The binder covers a largely helical surface near the N-terminus of a PD(D/E)XK endonuclease domain-containing protein from Eubacteriales. A strip of hydrophobic side chains runs along this surface, bordered by polar and charged ones.

Target sequence: MFPKDVIVLLNTHFQGKITELQVAESFLSKGYQVSQPLVADSRYDFIVDIKGHLYKIQVKTCHLGGDDEYIEFATSSSHTNTQRTINHSYSKEEIDYFATYYAGQCYVIPVEKCGSRNQRLRIKPTRNGQVKNIMFANDYKLEDIFTE

Starting binder: NEKKEKLREALEELKEVSEKNGKELAELGKKAERLAKKEGKRSKAFKRLSRFVKKAAREFYRIMMKMYKEIVKIMNQ

This is the structural model for those sequences.
Amino acid sequence: MFPKDVIVLLNTHFQGKITELQVAESFLSKGYQVSQPLVADSRYDFIVDIKGHLYKIQVKTCHLGGDDEYIEFATSSSHTNTQRTINHSYSKEEIDYFATYYAGQCYVIPVEKCGSRNQRLRIKPTRNGQVKNIMFANDYKLEDIFTE
Amino acid sequence: NEKKEKLREALEELKEVSEKNGKELAELGKKAERLAKKEGKRSKAFKRLSRFVKKAAREFYRIMMKMYKEIVKIMNQ
């Protein structure tokens, strides 16, 4: 493997592990238990226990886009074996929420509200005041999602 | 409490170390790419730089995993 490719894979790997730890810490700081699957091929990274209810969480690293106006994360995965690559989105049967982390805040988004390939969450107001069909990050703060 | 603050501090340090070392490695990777373009992938200079980058990447991995495991240990205290 070419050195540049090794570095990209390594940086991507650790970005993911850091996001997982940041999300786990966010749930733990609210007093919620976090569990991991015993085997590595699960479609979710964590099970969280919130007031006796168990939820399947898939953690995703996000990136800034649109001149820092939104964060974006992938809502699909690819899986490759020696014969083929498989790409598919996550369903409600597989996970309950995506979770991501940005600027000290954990965001938790119901899978059914997400697009099939990517999801954007705006972090700045729209320029024309438009709010219809736009997902804002501040609507999905961890502490606000599980208040009931 | 003390545990939550300790975890937040450790996570910030992990992020800072990851970003710093990741950027340094990325610069080395760019140098290797330029050298490969200039002198070819079979050149002695490229092979030497490529080996150095791979060694640095392994050390980066070792440090990051050590810090990751320490944070998990704190979470379980």

The binder lays two helices along the strip, from target F2 to target S29. All structures, and all gains, losses and ties described here, are calculated estimates and not measurements. Each variant is made from the template, the best design so far, and compared with it. Target residues are marked as such; all others belong to the binder.

## L25W/S50V/M75I

How does the starting design respond to L25W/S50V/M75I? The variant is a far poorer predicted binder. In the template, L25 lies against target I7, S50 grazes target P3, and M75 spans target L21, E25 and L28. The variant finds no reliable placement. Tryptophan's bulk might be responsible, but so might either β-branched replacement.

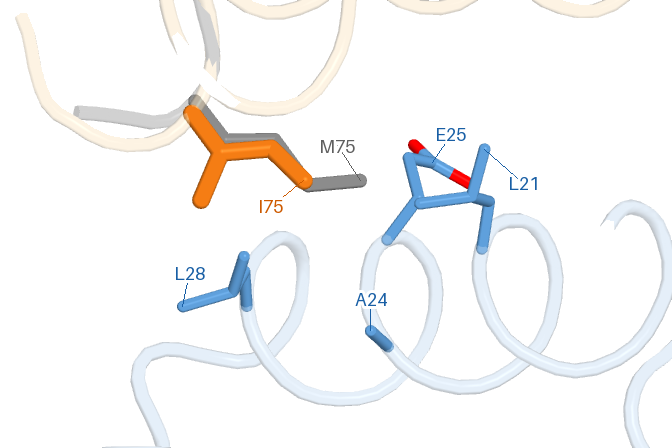
M75I beside target L21, A24, E25 and L28, with the old side chain gray, the new one orange and the target's residues blue. Each close-up shows one of several predicted models, with close polar atoms joined by dashes; the discussion ignores those that don't recur across predictions.

## S50H

What does S50H do in the second helix? It is predicted to weaken binding sharply. Histidine makes fuller contact with target P3 than serine did, but V53 loses both target P3 and I7. The ring may prop the surfaces apart.

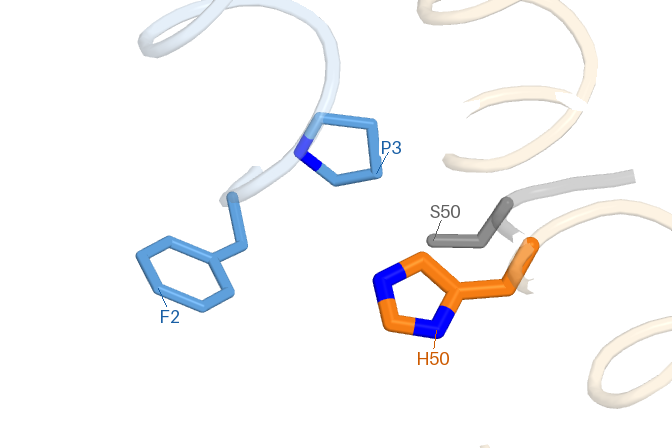
S50H with target F2 and P3.

## K30E

Does a charge reversal, K30E, matter in the first helix? It is predicted to stabilize the complex, and this variant becomes the template. Neither side chain touches the target consistently, although the G22 backbone gains a hydrogen bond to target N11. Removing a positive charge from the region near target K4 may help, but the contacts do not establish this.

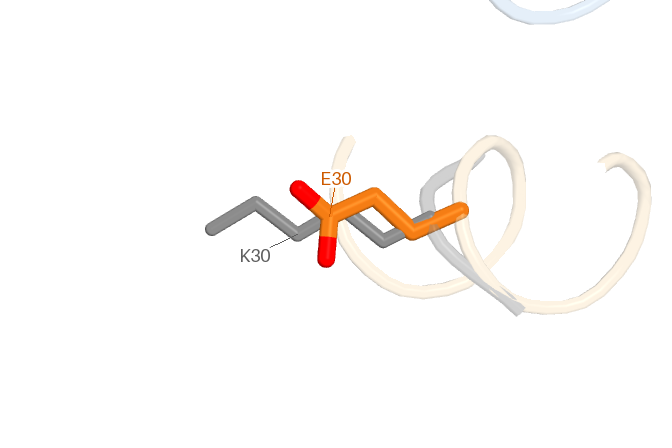
K30E, with no target residue close enough to draw.

## R8N/G22T/M65W

What follows from R8N/G22T/M65W? Binding is predicted to weaken greatly. Asparagine gives up R8's salt bridge to target E25, and the binder shifts. T22 hydrogen-bonds to target Q22 instead of N11, while W65 leaves target F14 and K17 for L21. L7, L11 and F60 also lose contacts, and no single mutation can be blamed.

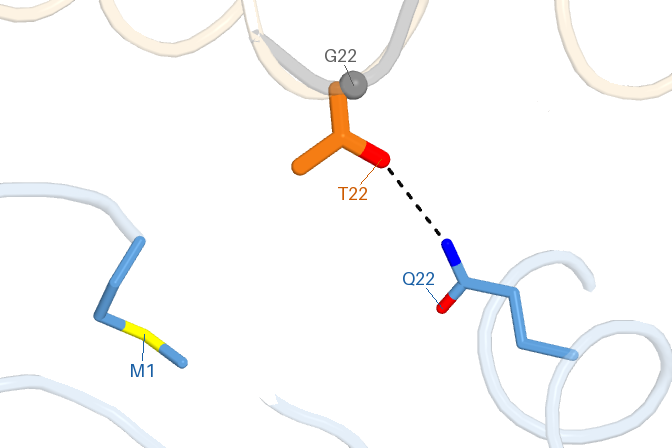
G22T with target M1 and Q22, the old binder laid onto the new pose.

## L7M/R8L/L25P

Where does L7M/R8L/L25P leave the design? It is a much poorer predicted binder, with no dependable pose. The template's L7 and R8 both meet target E25, whose charge leucine cannot pair with. Proline may also bend the helix where L25 met target I7.

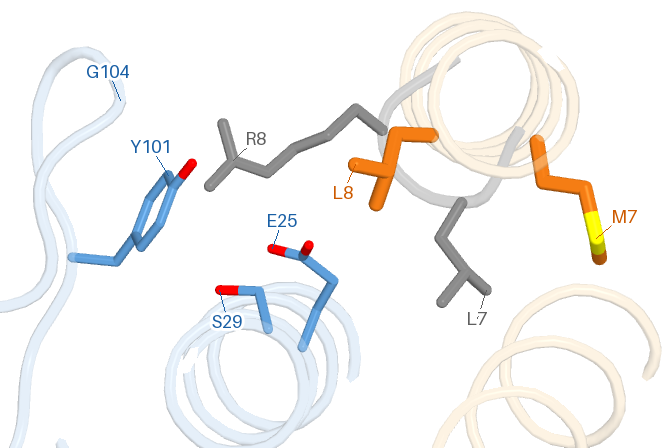
R8L and L7M near target E25, S29, Y101 and G104, the variant laid onto the earlier pose.

## E33D

What if E33D shortens an acidic side chain by one carbon? Predicted binding is essentially unchanged, and the template keeps E33. Aspartate loses the salt bridge to target K4 but rests against target F2 and K4, which perhaps compensates.

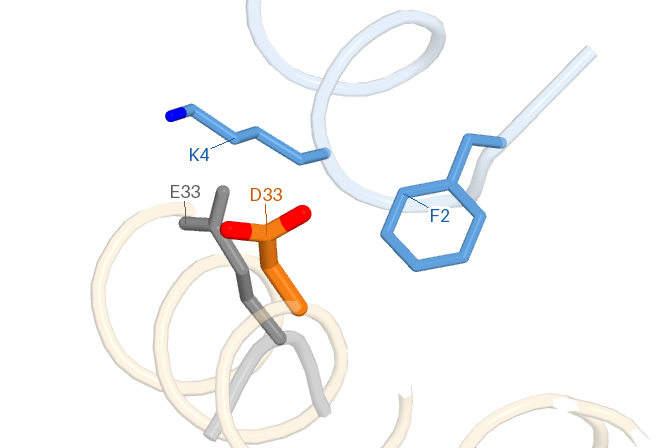
E33D with target F2 and K4.

## L11K/L14F/G29P

How does the first helix take L11K/L14F/G29P? The combination is predicted to destabilize the complex severely. In a new pose, K11 trades target L21, Q22 and E25 for S29, and F14 moves from target I18 to Q22 and E25. P29, like the glycine, only brushes the target. A charge in a hydrophobic position, a larger ring and a mid-helix proline are all plausible causes.

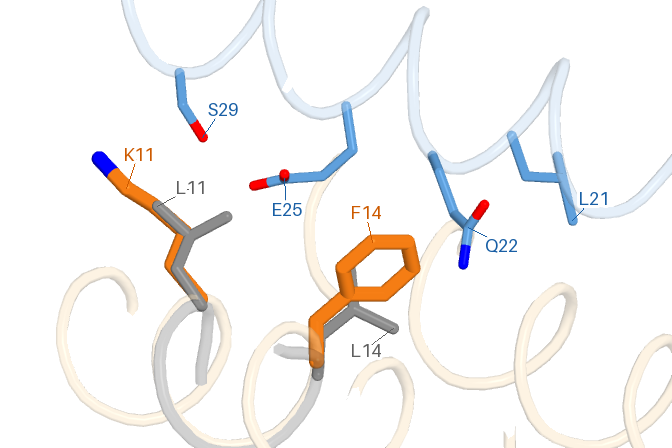
L11K and L14F with target L21, Q22, E25 and S29, the old binder laid onto the new pose.

## R8Q/S18P/Y68W

What comes of R8Q/S18P/Y68W? This is a far poorer predicted binder. It docks differently, with none of the new residues in steady contact. R8's bridge to target E25 is gone, as are Y68's packing on target K17 and L21 and S18's faint contacts. Proline could also disrupt the first helix.

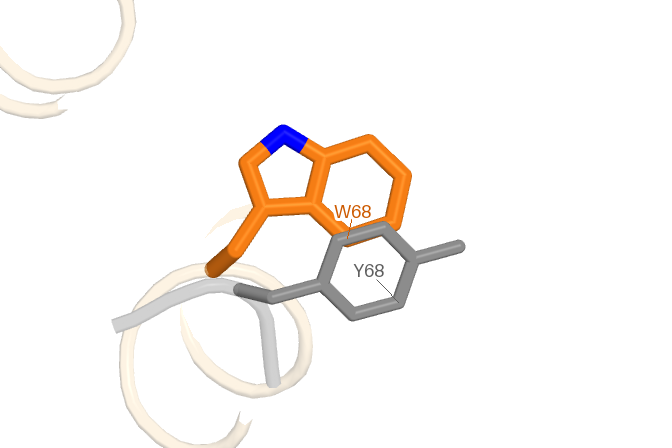
Y68W, the old binder laid onto the new pose, with no target residue close enough to draw.

## M75L

What is the effect of exchanging hydrophobic residues with M75L? It is predicted to weaken binding substantially. Leucine retains target E25 and L28 but loses L21, while K15 picks up target I18 and Y61 target L10. Methionine's longer, unbranched chain seems better able to span the site.

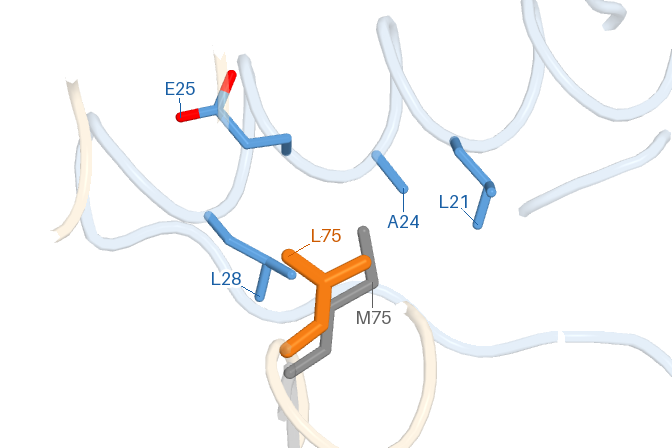
M75L with target L21, A24, E25 and L28.

## L7R

What happens when L7R adds a positive charge? The complex is predicted to be strongly destabilized. L7 lies against target E25, so arginine might seem a natural partner, yet no convincing pose emerges. The position may need compact nonpolar packing more than another charge.

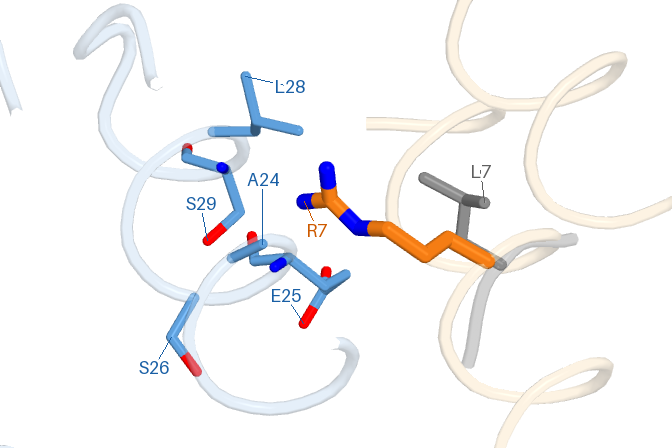
L7R near target A24, E25, S26, L28 and S29, the variant laid onto the earlier pose.

## R8G/F60Y/Y61K

How does R8G/F60Y/Y61K compare with the template? It is a poorer predicted binder. Y60 keeps target L10 and F14 and adds a hydrogen bond to target N11, while K61 keeps target F14 and adds L10. However, glycine abandons target E25, and L11 loses target Q22. The missing salt bridge may outweigh the gains.

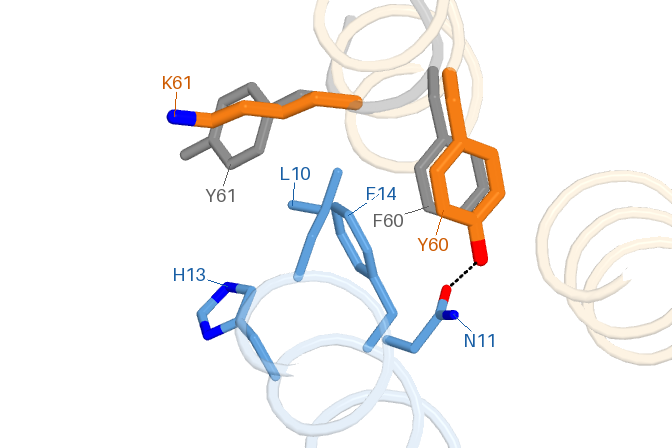
F60Y and Y61K with target L10, N11, H13 and F14.

## K41M/S50Y/I71Q

What about K41M/S50Y/I71Q? Binding is predicted to weaken. The pose changes, and Q71 merely grazes target P3, whereas I71 sat on target L21. Y50 makes no lasting contact, nor does either residue at loop position 41. A polar amide is probably a poor substitute for isoleucine here, though it is not tested alone.

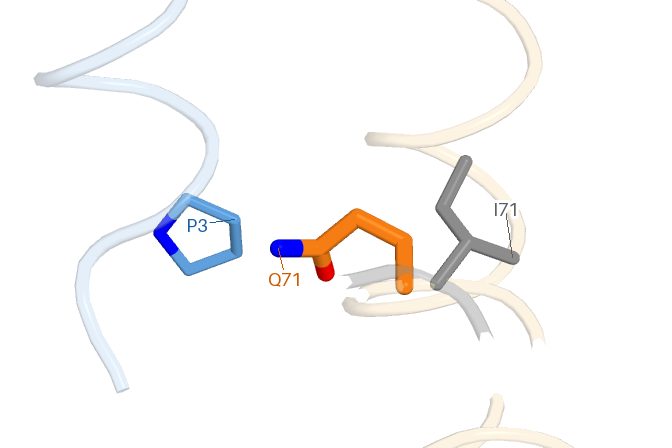
I71Q with target P3, the old binder laid onto the new pose.

## S18H/G29A/K54Y

What does S18H/G29A/K54Y bring? It is predicted to strengthen binding, and all three mutations join the template. Where serine only skimmed the surface, H18 packs against target F14, Q15 and I18 and hydrogen-bonds to the backbone of target N11. Glycine hardly reached target I7, but A29 meets target P3, K4 and I7; alanine also favors helices.

Y54 replaces a lysine that had no steady partner, covering target P3 and V6 and hydrogen-bonding to the backbone of target M1. F60 loses target F14. The trio appears to fill underused space, but the credit cannot be divided.

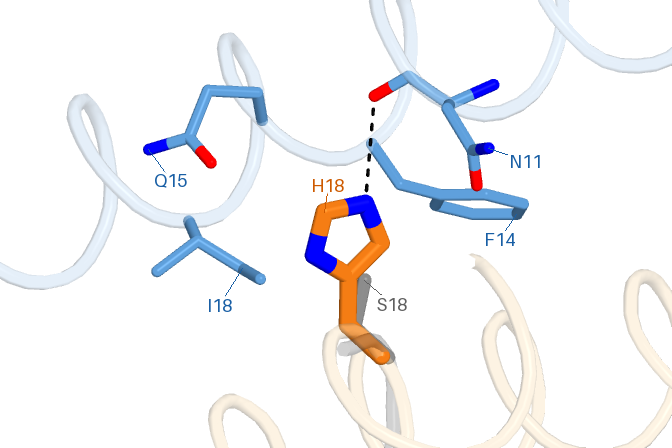
S18H with target N11, F14, Q15 and I18.

## L14M/E33D/M75L

How does this template handle L14M/E33D/M75L? The mutations are predicted to destabilize the complex greatly. The binder relocates: position 14 moves from target I18 to I7, D33 lacks the bridge to target K4, and L75 has no steady contact. M75L was costly alone and probably contributes.

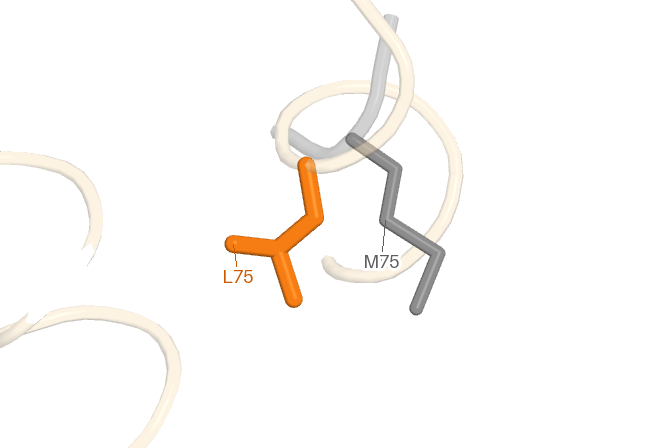
M75L, the old binder laid onto the new pose, with no target residue close enough to draw.

## K3R

Does K3R, near the binder's N-terminus, make a difference? Predicted binding stays about level, so K3 remains. Neither residue engages the target steadily, and the charge is preserved.

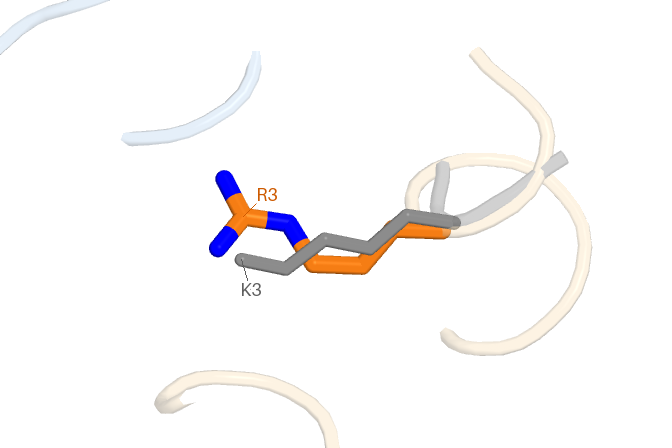
K3R, with no target residue close enough to draw.

## K15I

What results from the nonpolar substitution K15I? The variant is a poorer predicted binder. Lysine only brushes target I18 and Q22, and isoleucine has no steady contact in the altered pose. Such faint contacts do not explain why the binder moves.

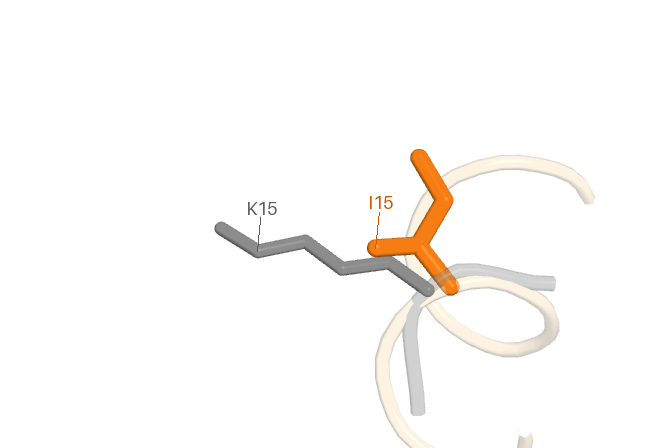
K15I, the old binder laid onto the new pose, with no target residue close enough to draw.

## L14M/E33D/K41P

How does L14M/E33D fare when joined by K41P? The set is predicted to weaken binding. Again the pose changes, M14 meets target I7 instead of I18, and the bridge to target K4 disappears. Proline also loses the contact with target F2 that K41 makes in this template. The recurring move casts suspicion on the shared pair without separating its members.

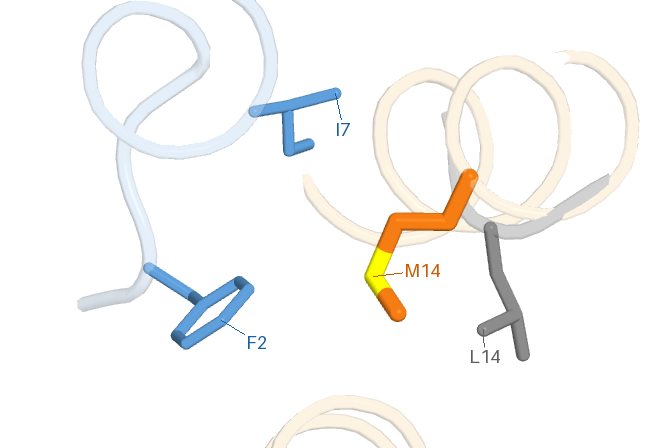
L14M with target F2 and I7, the old binder laid onto the new pose.

## G22L/M64I/V72I

What does G22L/M64I/V72I do to the fit? It is predicted to destabilize the complex. L22 packs on target L10 and N11 in place of glycine's backbone hydrogen bond, I64 keeps target F14, and I72 settles onto target L21. L14 and H18 gain contacts too, but binder K4 loses target S29, and L7 and L11 lose target E25. Added bulk may lift the start of the first helix.

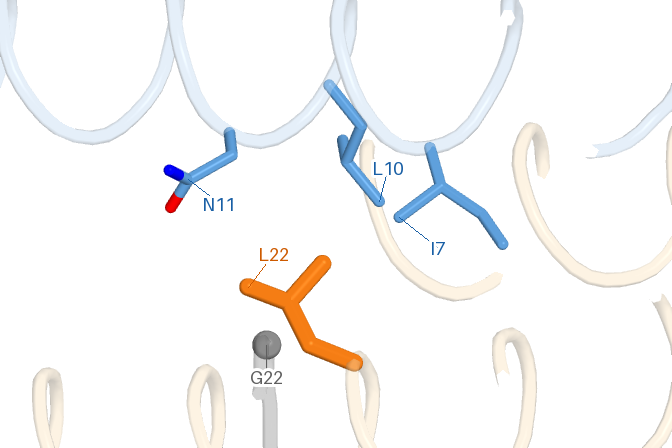
G22L with target I7, L10 and N11.

## E33H

And what of E33H? Binding is predicted to weaken drastically. Histidine cannot form glutamate's salt bridge to target K4, and it has no steady contact in the changed pose. Since aspartate was tolerated alone on an earlier template, negative charge may matter more than the exact bridge.

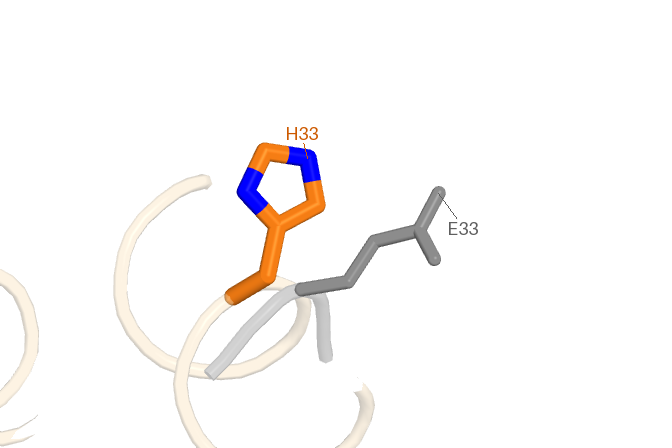
E33H, the old binder laid onto the new pose, with no target residue close enough to draw.

## What the target wants

The best design carries S18H/G29A/K30E/K54Y. It is a better predicted binder than the start, and its interface is modelled with confidence.

Final binder: NEKKEKLREALEELKEVHEKNGKELAELAEKAERLAKKEGKRSKAFKRLSRFVYKAAREFYRIMMKMYKEIVKIMNQ

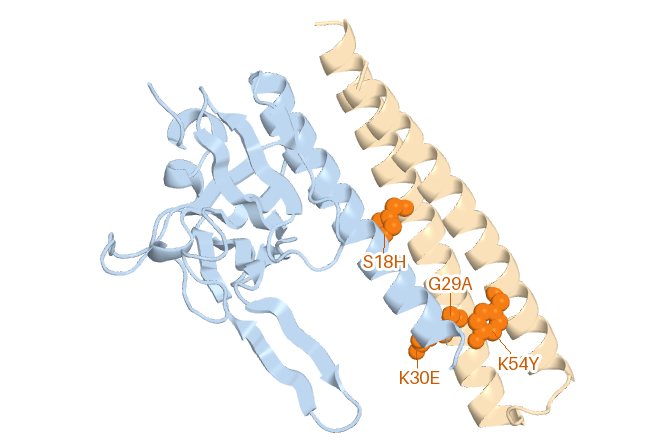
The final complex, target pale blue and binder pale orange, with side chains that differ from the start as orange spheres.

The predictions favor hydrophobic cover along the strip: L25 and V53 on target I7, L14 on target I18, F60, Y61, M64 and M65 over target L10 and F14, and L11, Y68, I71 and M75 around target L21. Position 75 prefers methionine, and position 7 leucine over arginine. H18, A29 and Y54, favored as a group, add close packing and hydrogen bonds to the target backbone.

At the borders, they favor acidic residues near target K4, where both E30 and E33 form salt bridges in the final model. R8 is worth keeping beside target E25, although it is never mutated alone and in that model only packs there.

They disfavor rings at position 50, histidine at 33, isoleucine at 15 and, on the evidence of combined mutations only, prolines in the first helix and anything larger than glycine at 22. New contacts appear to help when the existing ones stay largely in place.